Substitutions in a nanobody directed at an HMA domain-containing protein

A strand-borne tryptophan, accompanied by a lysine and a tyrosine, marked the site studied on an HMA domain-containing protein from Orbiliaceae. The binder was a 125-residue nanobody, numbered sequentially rather than by an antibody scheme. All structures and changes in binding were computed, and none was measured.

Target sequence: MSKEYGFEAEMSCSGCSGAIEKVLSRWKERQHNFLEYATDLTTKTVTVTAPESLSAKDIHDKIDNVKNVSSAWEVLADGTKKYYQFKPGQIGEPYLE

Starting binder sequence: EVQLVESGGGLVQPGGSLRLSCAASGVTSSYNLMGWFRQAPGKGREFVATHESLLSIGRTNYADSVKGRFTISRDNAGNSVYLQMNSLRAEDTAVYYCLFVNLFLPPYSPDYKYWGQGTQVTVSS

In the starting model, the binder's CDR3 loop lay across that tryptophan, W73, and the target's K81 and Y83. CDR2 faced target residues S2, E4 and E36, while the framework met the target's A77–D78 loop. Each candidate was made from, and compared with, the best design so far.

1. E52→F + N102→D changed two binder loops. E52, in CDR2, had sat near the like-charged target E4, and N102, in CDR3, had made a backbone hydrogen bond to target K81. The variant showed improved predicted binding, and both substitutions were carried forward. F52 rested against E4, D102 kept the backbone bond, and contact with target E36 passed from binder S56 to L54. Relief of charge repulsion was a plausible cause, although neither substitution was tested alone.

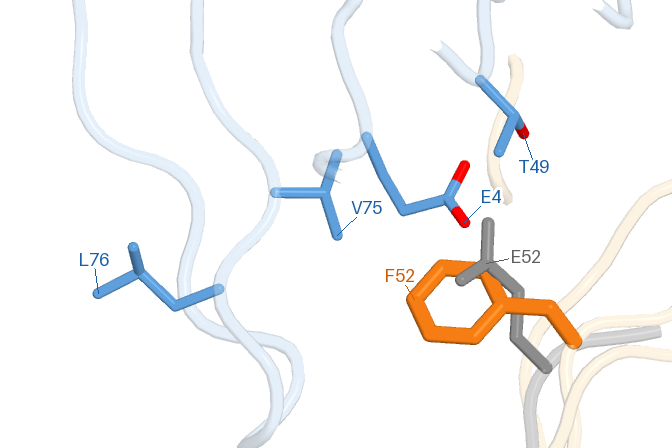
E52→F beside target E4, T49, V75 and L76, with the old side chain gray, the new one orange and target residues blue. Throughout, dashed lines are the polar contacts of just the one model drawn; only those that persist from model to model count as bonds in the text.

2. F52→I + Y108→E replaced the ring lying against target E4 and a CDR3 tyrosine hydrogen-bonded to target E8. Probably, the pair left the binder binding less tightly, and it was dropped. I52 still touched E4, but E108 had no lasting contact, and binder D102 lost its bond to K81. A carboxylate may have been unwelcome near the acidic E8, but the two effects were not separated.

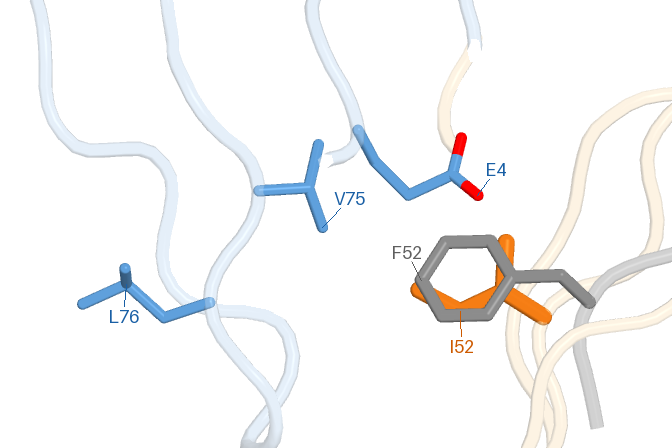
F52→I with target E4, V75 and L76.

3. Y112→L altered a CDR3 residue that had leaned on target K81 and hydrogen-bonded to its backbone. Carrying it, the binder formed a predicted interaction far weaker than that of the best design so far. L112 still touched K81 but made no hydrogen bond. A branched side chain probably covered the lysine less well than a flat aromatic ring.

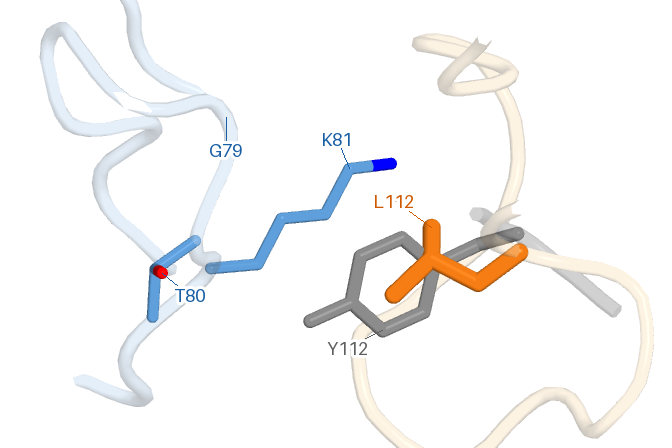
Y112→L with target G79, T80 and K81.

4. Y108→K + Y112→R exchanged the tyrosines that had engaged target E8 and K81, respectively. Modeling suggested that the binder lost much affinity, and the pair was discarded. The pose shifted, and K108 merely grazed target E97. R112 bonded to the backbone of target G79 but brought its positive charge close to K81. That repulsion and the missing ring may have contributed, although the substitutions could not be judged individually.

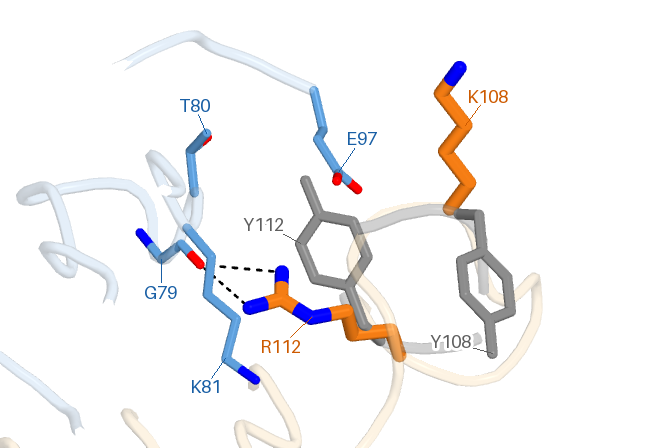
Y108→K + Y112→R with target G79, T80, K81 and E97, the old binder laid onto the new pose.

5. P107→A changed a CDR3 proline nestled against target W73, K81 and Y83. In this variant, the modeled association was far weaker than in the best design so far. A107 lost W73 and only brushed the other two, while binder D102 lost its bond to K81. Proline presumably both filled this aromatic-lined patch and held the loop in shape.

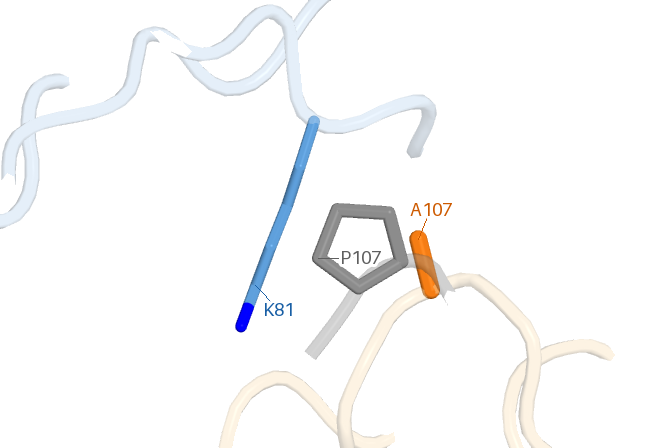
P107→A with target K81, the old binder laid onto the new pose.

6. Y108→R replaced the tyrosine hydrogen-bonded to target E8. With it, the binder was predicted to bind more avidly, and it became the best design so far. R108 formed a salt bridge with E8, lay against target Y83 and hydrogen-bonded to it, including through the backbone. The charge suited E8, but the closer engagement of Y83 could also have explained the gain.

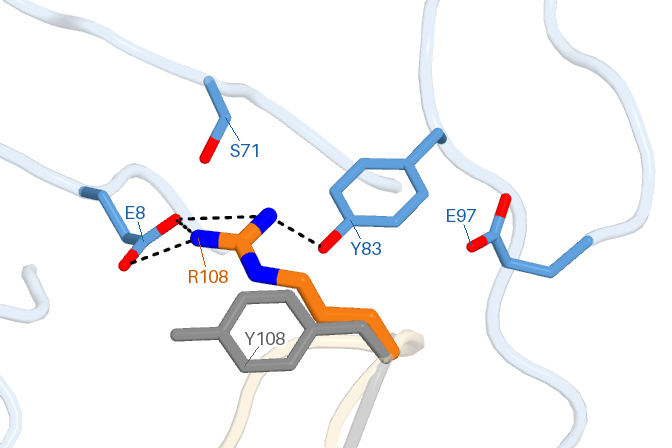
Y108→R with target E8, S71, Y83 and E97.

7. I57→G removed a CDR2 side chain that had no persistent contact with the target. The variant showed improved predicted binding, and G57 was kept. Glycine made no contact either, so the interface offered no explanation. It may have let the loop adopt a more comfortable backbone conformation.

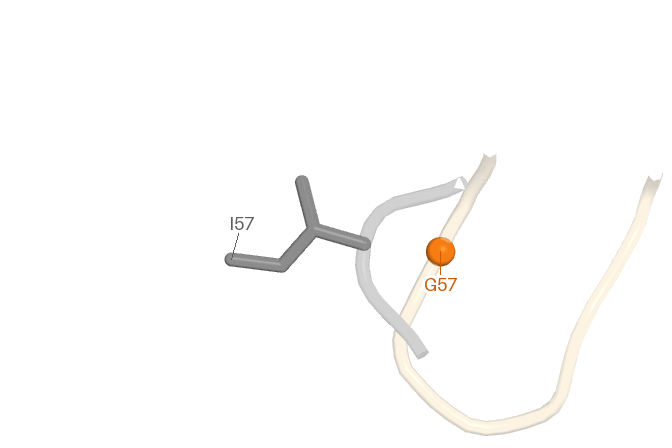
I57→G, with no target residue near enough to be drawn.

8. R108→S shortened the residue that had paired with target E8 and engaged Y83. Probably, this left the binder binding about as tightly, and R108 stayed. S108 lost the salt bridge but still touched and hydrogen-bonded to Y83. This suggested that the charge pair was dispensable and that contact with Y83, shared by arginine and serine, mattered more.

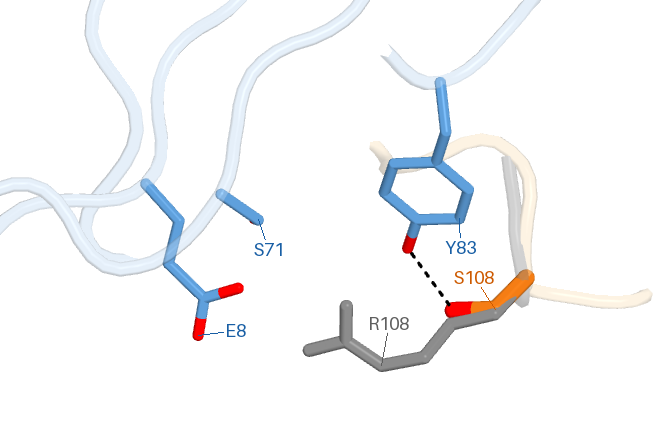
R108→S with target E8, S71 and Y83.

9. R59→Y changed a CDR2 residue that had only skimmed target S2, K3 and E4. Carrying it, the binder formed a predicted interaction roughly matching that of the best design so far, and it was not adopted. Y59 settled against S2, a contact near the target's N terminus that apparently added little.

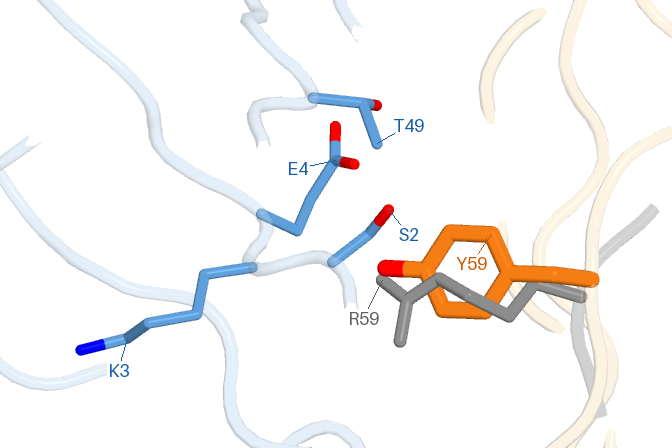
R59→Y with target S2, K3, E4 and T49.

10. D102→E lengthened the CDR3 residue whose backbone bonded to target K81. Modeling suggested that the binder lost affinity, so D102 remained. E102 preserved the bond, although Y31, in the binder's CDR1, lost contact with target T47. The contacts did not clearly explain the result; the shorter side chain may have supported the loop better.

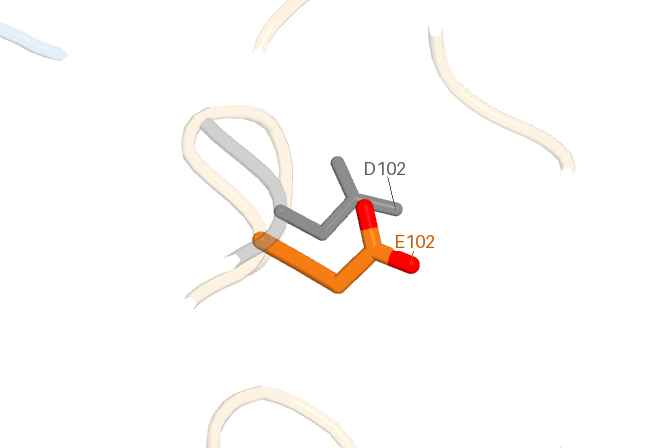
D102→E, with no target residue near enough to be drawn.

11. L54→E placed a charge in CDR2, where leucine had lightly touched target E4, E36 and T49. In this variant, the computed association was stronger than in the best design so far, and E54 was carried forward. It had no lasting target contact itself. However, binder S56 gained a backbone hydrogen bond to T49, and Y112 bonded to the backbone of K81, while L33 and T50 lost contacts with target G79 and D78. The benefit was probably indirect, perhaps a resettling of CDR2 with a polar residue facing solvent.

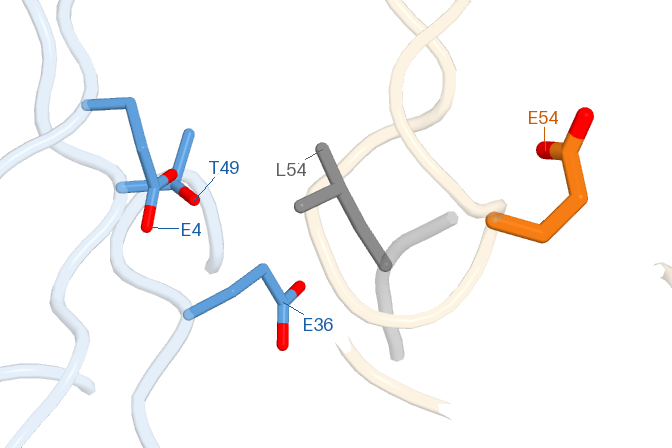
L54→E with target E4, E36 and T49.

12. F52→K replaced the ring that now rested on target E4 and V75. With it, the binder was predicted to bind far less avidly. K52 formed a salt bridge with E4 and a hydrogen bond to T49, but no longer touched V75. Binder S56 also lost its bond to T49, and L103 its contact with E4. The new polar interactions apparently did not repay the cost of putting a charge where a hydrophobic group had fitted.

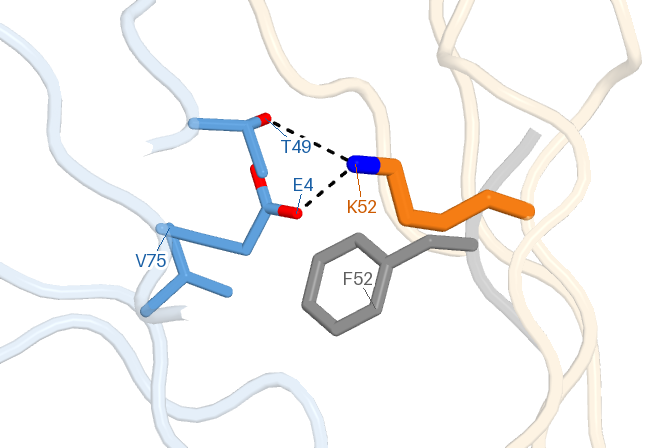
F52→K with target E4, T49 and V75.

13. L105→M changed a CDR3 residue that had held target K81 through a backbone hydrogen bond. The variant showed essentially unchanged predicted binding and was not kept. M105 made the same bond, as expected for an interaction that did not involve the side chain.

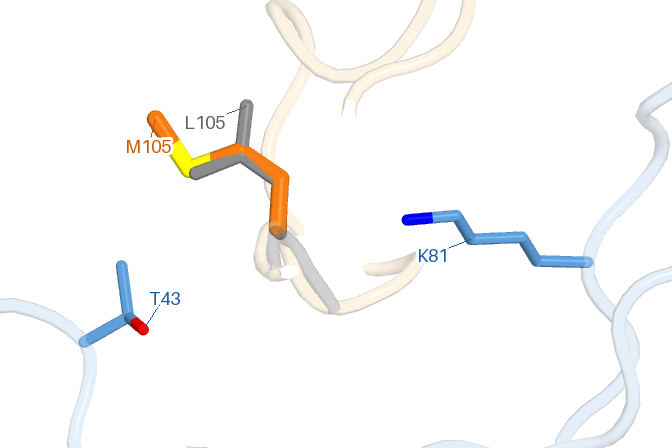
L105→M with target T43 and K81.

14. L105→F put a ring at the same backbone-bonded position. Probably, this left the binder binding about as tightly, and leucine stayed. F105 kept the bond to K81 and reached target T43, while binder Y112 lost its hydrogen bond to K81. The position seemed to accept differently shaped hydrophobic side chains.

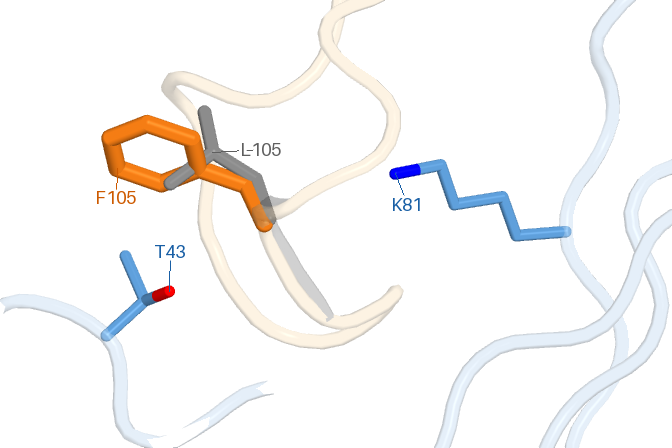
L105→F with target T43 and K81.

15. R59→I + P107→N replaced an arginine now bonded to the backbone of target S2 and the proline lying against W73, K81 and Y83. Carrying both, the binder formed a predicted interaction weaker than that of the best design so far. I59 touched S2. N107 kept K81 and gained a backbone bond to Y83 but lost W73, and binder R108 lost its hydrogen bonds to Y83. The earlier alanine result made the proline's removal the likelier cause, though this pair could not establish it.

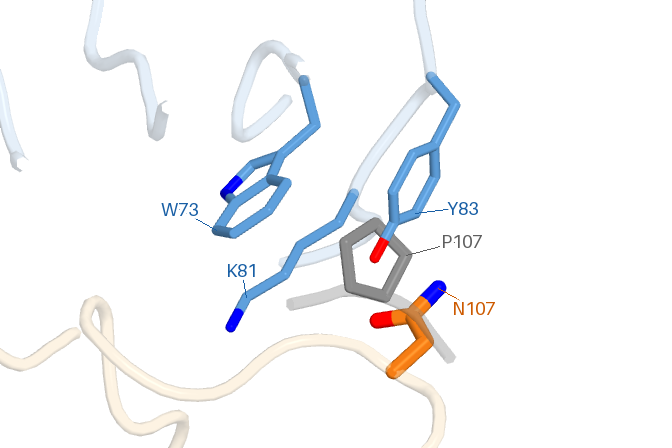
P107→N with target W73, K81 and Y83.

16. L99→Y enlarged a CDR3 residue that had just reached target D78. Modeling suggested that the binder lost affinity, and the substitution was dropped. Y99 pressed against D78, while binder R108 lost its backbone bond to Y83. Extra bulk at the base of CDR3 may have disturbed the loop farther along.

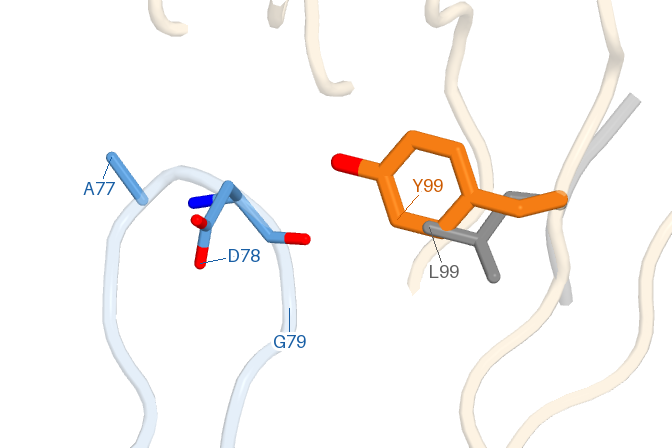
L99→Y with target A77, D78 and G79.

17. Y112→F removed the hydroxyl from the tyrosine that lay on target K81 and bonded to its backbone. In this variant, the modeled association was about as strong as in the best design so far, which kept Y112. F112 stayed against K81 without the hydrogen bond. Together with the leucine result, this implied that the aromatic ring mattered more than the hydroxyl.

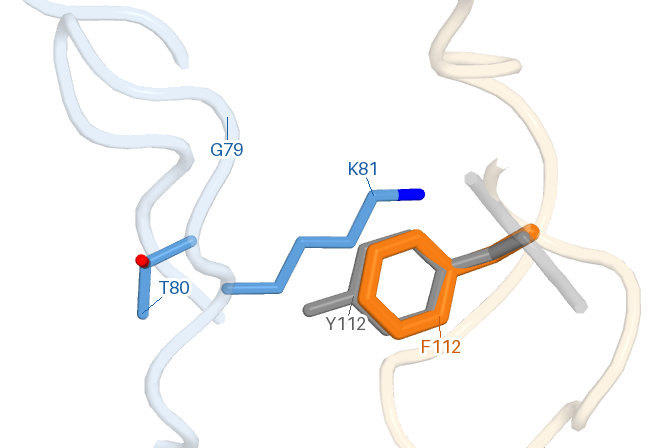
Y112→F with target G79, T80 and K81.

18. F52→L exchanged the ring on target E4 and V75 for an aliphatic group. With it, the binder was predicted to bind much as before, and F52 was retained. L52 touched E4 but not V75, so neither aromaticity nor the V75 contact appeared essential. An uncharged, hydrophobic side chain seemed sufficient.

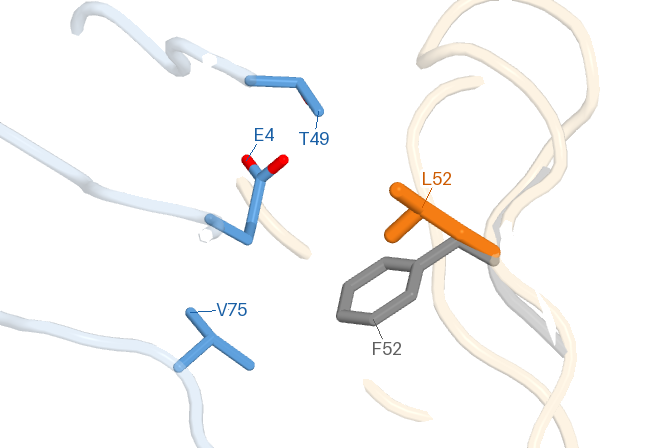
F52→L with target E4, T49 and V75.

19. L55→V trimmed a CDR2 residue in glancing contact with target E36. The variant showed essentially unchanged predicted binding and was not adopted. V55 was similarly distant from E36, suggesting that this position contributed little.

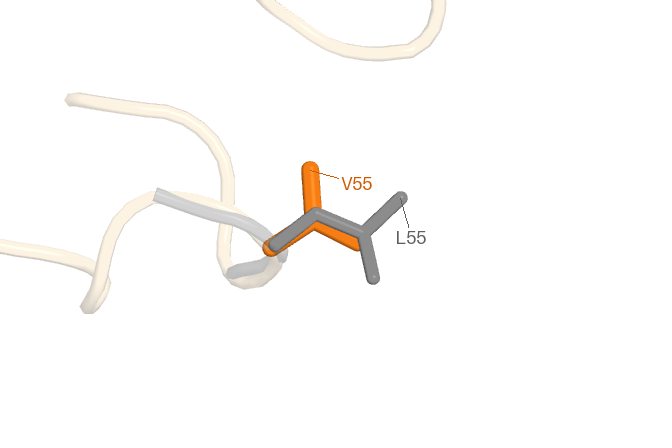
L55→V, with no target residue near enough to be drawn.

The best design overall was candidate 11, carrying E52→F + L54→E + I57→G + N102→D + Y108→R. It was predicted to bind far better than the starting design, and its interface was modeled with confidence.

Final binder sequence: EVQLVESGGGLVQPGGSLRLSCAASGVTSSYNLMGWFRQAPGKGREFVATHFSELSGGRTNYADSVKGRFTISRDNAGNSVYLQMNSLRAEDTAVYYCLFVDLFLPPRSPDYKYWGQGTQVTVSS

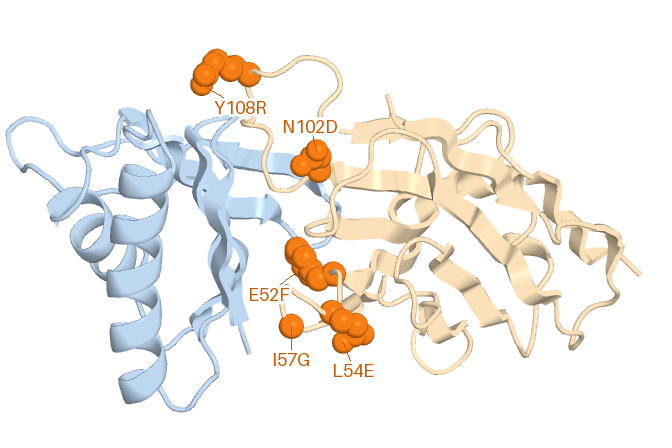
The final complex, with the target pale blue, the binder pale orange and the side chains that differ from the start shown as orange spheres.

For this target, the predictions favored an interface carried mainly by the binder's CDR3. They favored proline at 107 against target W73, K81 and Y83, an aromatic ring at 112 over K81, and a residue at 108 able to hydrogen-bond to Y83, whether arginine or serine. Binder positions 102 and 105 held K81 through their backbones; aspartate was preferred to glutamate at 102, while leucine, methionine and phenylalanine were comparable at 105. Binder F104 covered target A38, T39, D40, T45 and T47, and L103, P106 and the framework added further contacts, but none of these was varied.

In CDR2, the predictions favored phenylalanine or leucine at 52, even beside the acidic target E4. Glutamate at 54 and glycine at 57 helped without lasting contacts of their own, whereas 55 and 59 tolerated the single substitutions tried. The models argued against a charge at 52, tyrosine at 99, replacing the proline at 107 and losing the ring at 112. A new salt bridge or added contact was not, by itself, a reliable sign of better predicted binding.